The target was an IS3 family transposase from bacteria, possibly just one domain of it, with this sequence: MINFTRKKTSRKKHSAAFKAQVAIEAIKEQETLSELSKRFGVHPQMISTWKREFLSRSPEIFSTKAPDEEDEKRE

The starting binder was a nanobody, numbered here sequentially rather than by an antibody scheme: QVQLQESGGGLVQAGGSLRLSCAASGNLSSIIARGWYRQAPGKEREFVAGIVFFLTHYADSVKGRFTISRDNAKNTVYLQMNSLKPEDTAVYYCAAYDYLRRLFYWGQGTQVTVSS

The two are predicted to dock like this:
Amino acid sequence: MINFTRKKTSRKKHSAAFKAQVAIEAIKEQETLSELSKRFGVHPQMISTWKREFLSRSPEIFSTKAPDEEDEKRE
Amino acid sequence: QVQLQESGGGLVQAGGSLRLSCAASGNLSSIIARGWYRQAPGKEREFVAGIVFFLTHYADSVKGRFTISRDNAKNTVYLQMNSLKPEDTAVYYCAAYDYLRRLFYWGQGTQVTVSS
């Protein structure tokens, strides 16, 4: 049986955890955006966007209250 | 996992200085942030200072008086506390954030007491 049904390759849903992992690797600057794009299967422009977004929101890691009670609202 | 050990707490007169240390051991590969919180009697634990990568952050109440720094070779984070006030009296906890587990590791705490 030959199946030529188009594979769903348009977009991959990117979890918050995956975006963070990719952004953190980009911040380390141990690999180029091109190398990271190849490794993670994400367009370099998107990696650059996620790196920028992560850095701008990094202070939110610290809260004025106990982190386990407030920072874990999102899962 | 990750173990954190504070040191350097003690009793000091107002206007004095102390330097806290927090040594980290274990697997630090997913730790992206290190910092300090404090808890005074009858109050909630509050943020004091932290480092995310190379970015430093301070609570308004300590800006200009406290300085956070780190020595990556020793996996140690420091809190230099100057111009101490009685209201700085608290147990100080160091913290480390693991981005993969999305949780904080905590030290046991060190008492800082500032007498007038």

The site was a mostly helical patch of the target, taking in Gln21, Ile24, Ile27, Phe54, Leu55, Ser58, Pro59, Ile61 and Phe62, with Pro67 in a loop beyond. All the structures and binding effects that follow were predicted by computer, and none was measured.

The first mutant carried Phe53Ala and His57Tyr, both in CDR2. Phe53 had rested against target Ile24, Ile27 and Phe54, and His57 against target Pro59 and Phe62. The modelled interface deteriorated. Tyr57 kept both neighbours and hydrogen-bonded to target Ser58, but Ala53 only grazed the surface. Losing a large ring from a hydrophobic patch probably outweighed the new bond, and the starting design remained the current lead.

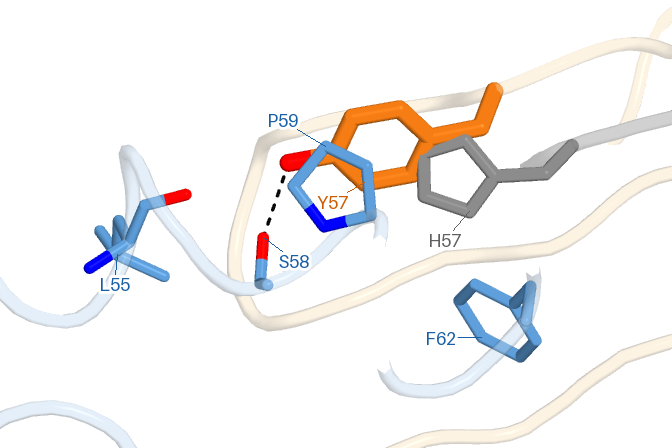
His57Tyr beside target Ser58, Pro59 and Phe62, with the old side chain gray, the new one orange and target residues blue. In every panel, a dashed line is a polar contact in that particular model; the text counts only contacts that most of the models share.

Next came Arg34Met in CDR1 and Arg102Gly in CDR3, whose arginines had just brushed target Phe62 and Ala17, respectively. The score was essentially unchanged, so neither was kept. Met34 touched just as lightly and Gly102 had no lasting contact, suggesting that neither charge contributed much.

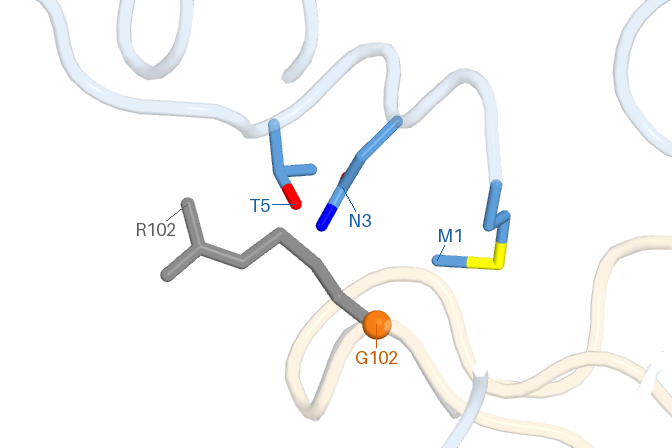
Arg102Gly with target Met1, Asn3 and Thr5, the old binder laid onto the new pose.

Arg34Glu was then paired with Gly50Val in CDR2. Both original residues lay at the edge of target Phe62. This mutant was far inferior by the score, and no reliable binding arrangement emerged. The branched valine may have crowded the space beside the target's ring, though the charge reversal could also have mattered.

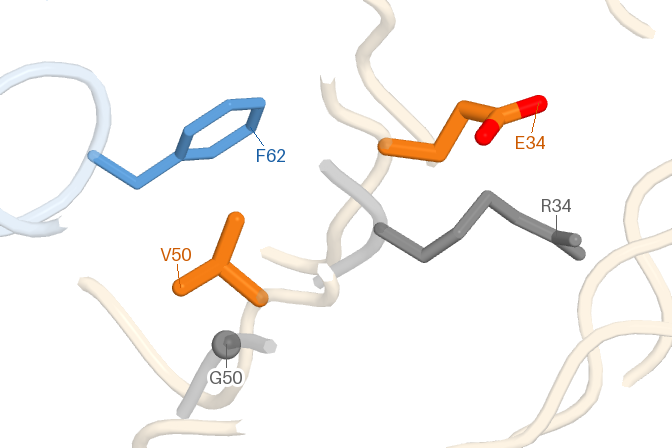
Gly50Val and Arg34Glu near target Phe62.

Another mutant combined Thr56Leu, at a CDR2 residue with no persistent target contact, with Arg102Gly, where arginine had skimmed target Ala17. The modelled interface held level, and the current lead stayed. Leu56 found no partner and Gly102 only grazed target Asp71, so both positions seemed peripheral.

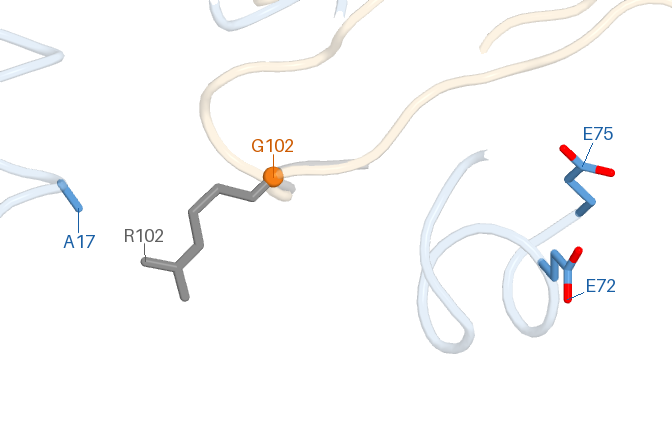
Arg102Gly with target Ala17, Glu72 and Glu75.

Arg34Ile and Gly50Met returned to the two residues bordering target Phe62. The modelled interface deteriorated sharply, leaving no dependable placement. Since position 34 had accepted methionine, suspicion fell more on the added bulk at 50, although isoleucine could not be cleared.

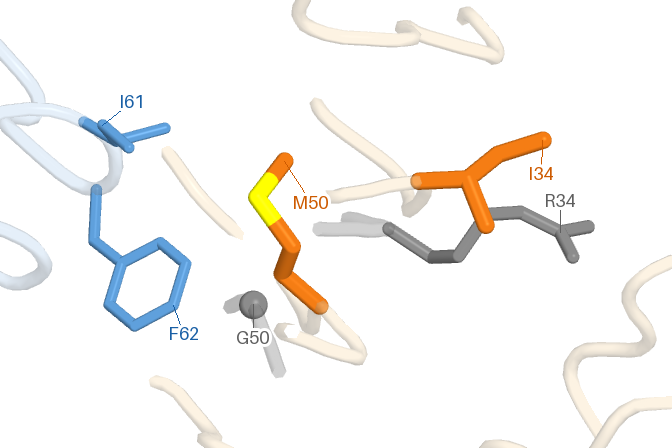
Gly50Met and Arg34Ile near target Ile61 and Phe62.

In CDR1, Ala33Gly and Gly35Arg came together. Ala33 had pressed on target Phe62, which Gly35 touched only faintly. By the score, this pair fell far below the current lead. The complex was too uncertain to read, but removing a packing methyl group or putting a long, charged chain beside the ring could each have been costly.

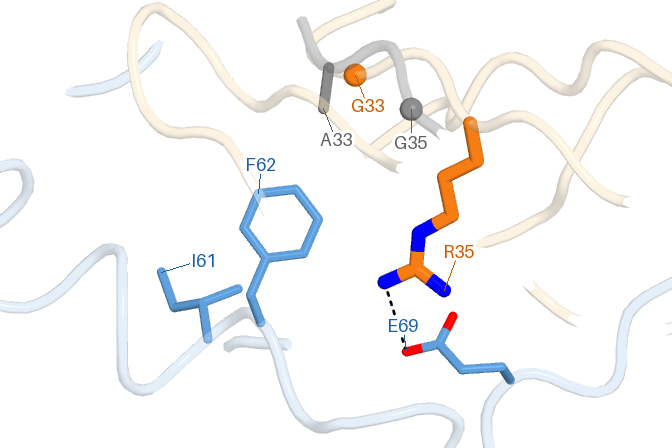
Gly35Arg and Ala33Gly with target Ile61, Phe62 and Glu69.

The following mutant joined Leu55Glu in CDR2 to Phe104Leu in CDR3. The binder's Leu55 had met the target's own Leu55, while Phe104 lay against target Ile61 and Pro67. The result was inferior by the score and could not be positioned with confidence. A carboxylate would be a poor partner for leucine, and the smaller side chain at 104 may have covered less surface.

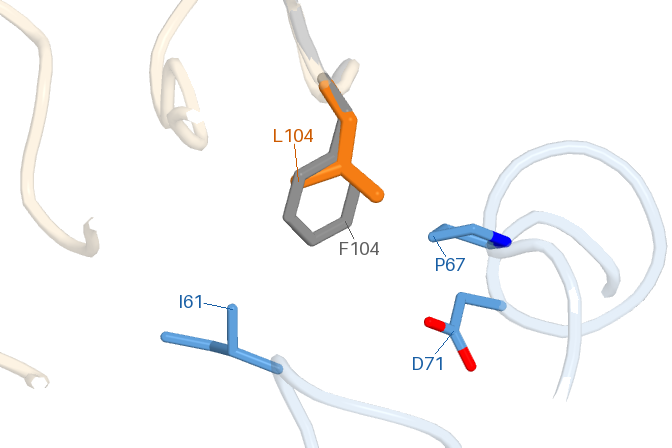
Phe104Leu with target Ile61, Pro67 and Asp71, the mutant laid onto the earlier design's pose.

Tyr97Arg and Phe104Lys replaced two CDR3 rings, both touching target Ile61 and the second also Pro67. The modelled interface deteriorated. The nanobody shifted: Arg97 still lay against target Ile61 and hydrogen-bonded to its backbone, while Lys104 and framework Tyr37 bonded to the backbone of target Ser63 and Phe62, respectively. Binder Tyr99 left target Ile24 for Phe54. The added polar contacts apparently did not repay the lost aromatic packing.

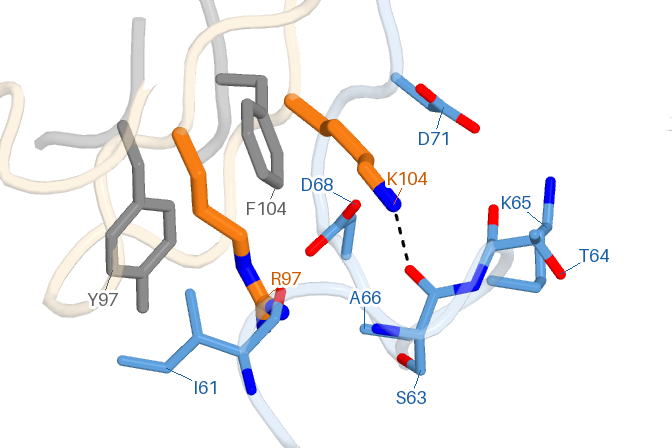
Phe104Lys and Tyr97Arg with target Ile61, Ser63 and Thr64.

Phe53Trp and Leu55Phe enlarged the binder residue facing target Ile24, Ile27 and Phe54 and the one facing target Leu55. The score put this mutant below the current lead, and its placement was uncertain. Both side chains remained hydrophobic, so shape was the likelier problem.

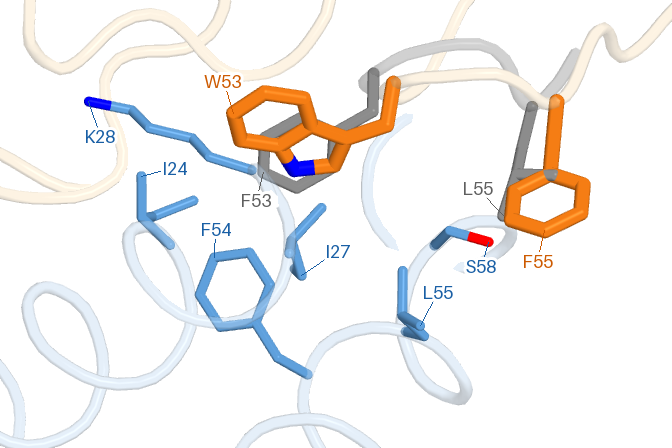
Phe53Trp and Leu55Phe with target Ile24, Ile27, Phe54 and Leu55.

Then came Ile32Phe and Gly50Tyr. Ile32, in CDR1, had nestled against target Ile24 and Phe54, and Gly50 had bordered target Phe62. A large deterioration of the modelled interface followed, with no trustworthy complex. Valine, methionine and tyrosine at 50 had now all accompanied steep losses, suggesting little room there, though each came with a second substitution.

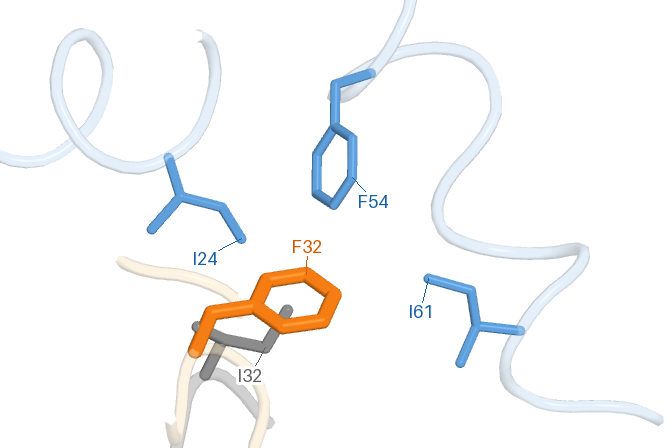
Ile32Phe with target Ile24, Phe54 and Ile61.

Val52Pro in CDR2 was tried with Tyr99Trp in CDR3. Val52 had contacted target Ser58, Ile61 and Phe62, and Tyr99 target Gln21 and Ile24. The modelled interface improved, and this mutant became the current lead. Trp99 kept both partners and added target Ala20, while Pro52 held Ser58 and Phe62. Binder Phe53 gained target Leu55 and Ser58, and Ala33 gained Ile61, although His57 lost Phe62. The broader indole and a stiffer CDR2 could both have helped.

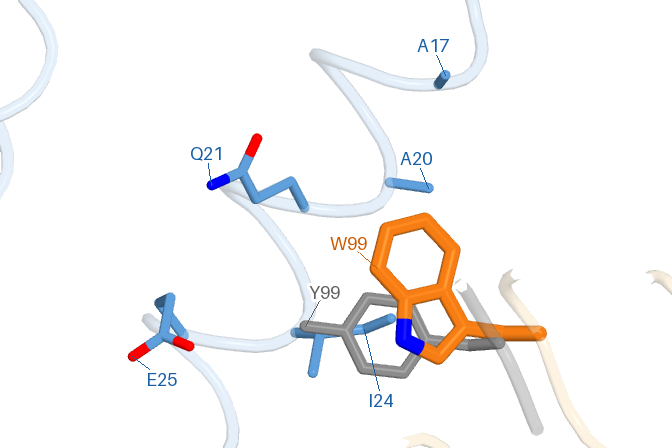
Tyr99Trp with target Ala20, Gln21 and Ile24.

On that background came Phe54Ile and Phe104Tyr. The binder's Phe54, in CDR2, had leaned on target Leu55, and Phe104 now sat against target Ile61 and Phe62. The mutant proved far inferior by the score and had no convincing orientation. Either losing the flat ring at 54 or bringing a hydroxyl into hydrophobic surroundings at 104 might have been responsible.

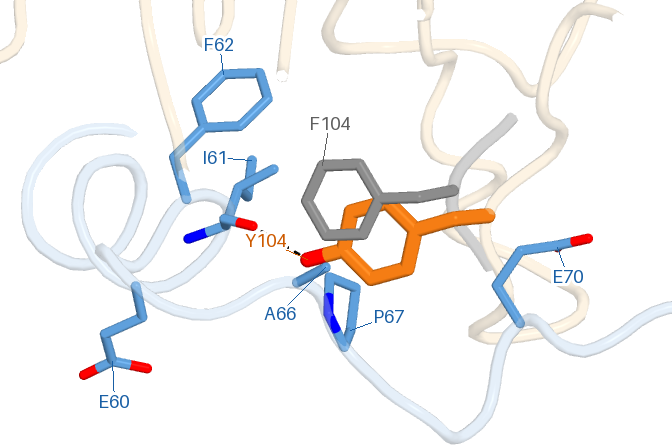
Phe104Tyr with target Ile61, Phe62 and Pro67.

Ile51Met and Phe54Tyr altered two CDR2 residues, the first lightly touching target Phe62 and the second resting on target Leu55. This pair was superior by the score and joined the current lead. Met51 remained marginal, whereas Tyr54 reached target Ile27 as well as Leu55. That wider reach was a plausible cause, though methionine might have helped indirectly.

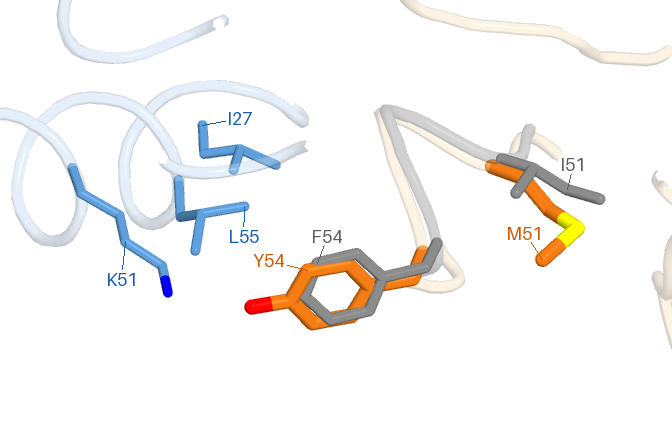
Phe54Tyr and Ile51Met with target Ile27, Lys51 and Leu55.

His57Pro was combined with Arg102Gly. His57 had lain against target Pro59, and Arg102 by now had no regular partner. The modelled interface improved, and both were carried forward. Pro57 kept that contact, binder Leu55 also reached target Pro59, and Gly102 stayed clear. As Arg102Gly had appeared in two neutral mutants, proline was the likelier contributor, perhaps by settling the loop.

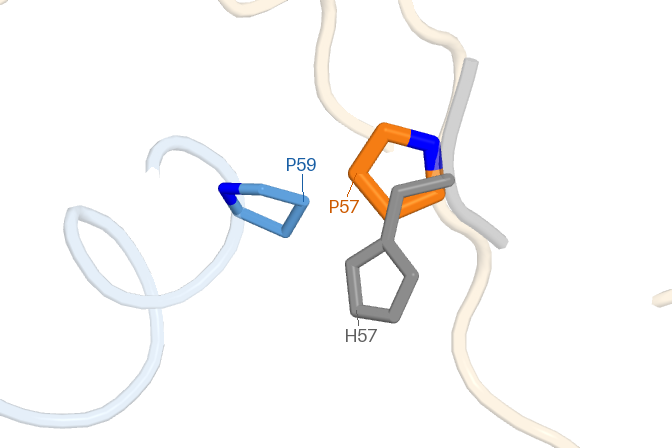
His57Pro beside target Pro59.

Pro52Val and Trp99Tyr restored two starting residues. Pro52 had been touching target Ser58, Pro59 and Phe62, and Trp99 target Ala20, Gln21 and Ile24. The modelled interface deteriorated, so the current lead stood. Val52 kept the same partners and binder Pro57 gained target Phe62, but Tyr99 held only Ile24, which binder Phe53 lost. This pointed to the value of tryptophan's breadth, without excluding a role for proline.

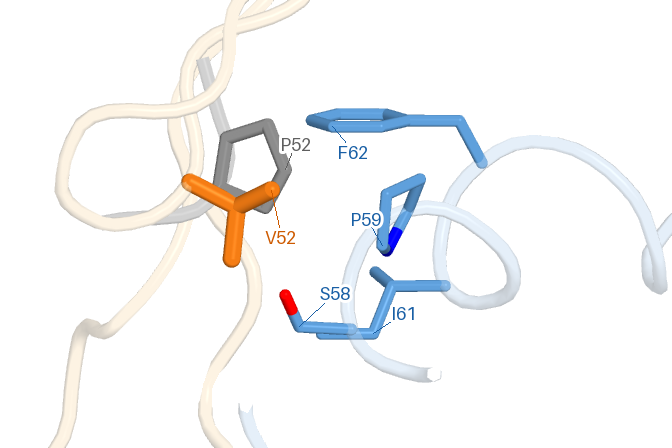
Pro52Val with target Ser58, Pro59, Ile61 and Phe62.

Tyr97Trp and Phe104Met changed the two rings on target Ile61, of which Phe104 also met Phe62. By the score the mutant was far inferior, and no credible arrangement was found. Tryptophan may have been too large, or methionine too flexible to replace a flat ring.

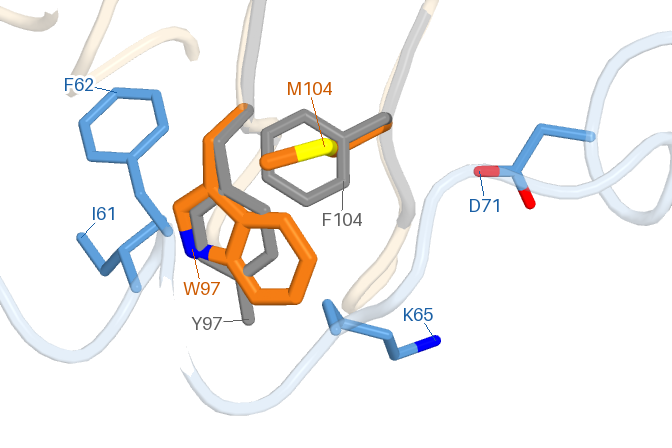
Phe104Met and Tyr97Trp with target Ile61 and Phe62, the mutant laid onto the earlier design's pose.

The best design overall therefore carried Ile51Met, Val52Pro, Phe54Tyr, His57Pro, Tyr99Trp and Arg102Gly. It was far superior to the start by the score, although its interface was predicted with only moderate confidence. Its sequence was: QVQLQESGGGLVQAGGSLRLSCAASGNLSSIIARGWYRQAPGKEREFVAGMPFYLTPYADSVKGRFTISRDNAKNTVYLQMNSLKPEDTAVYYCAAYDWLRGLFYWGQGTQVTVSS

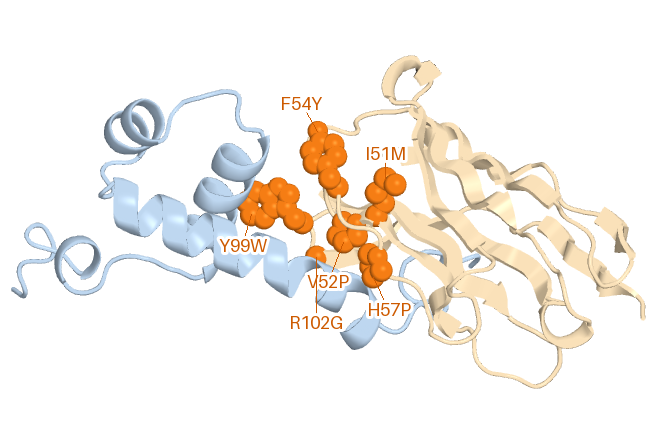
The whole final complex, with the target pale blue, the binder pale orange and side chains that differ from the start as orange spheres.

For this target, the predictions favored close hydrophobic packing. On the binder, that meant a broad tryptophan at 99 over target Ala20, Gln21 and Ile24, with Ile32 and Phe53 covering target Ile24 and Phe54. Binder Pro52, Leu55 and Pro57 gathered around target Pro59, and the ring of Tyr54 accompanied a gain, though it was not among the final model's main contacts. Target Ile61 and Phe62 were met by small Ala33 and the rings of Phe47, Tyr97 and Phe104, with binder Tyr37 hydrogen-bonding to the Phe62 backbone and Trp106 resting on target Pro67.

The predictions argued against bulk at binder Gly50 or Gly35, charges in place of hydrophobic contacts, and resizing Phe53. Every mutant that replaced Phe104 also lost ground, whereas positions 56 and 102 seemed permissive. Because the substitutions all came in pairs, these preferences for single positions remained inferences.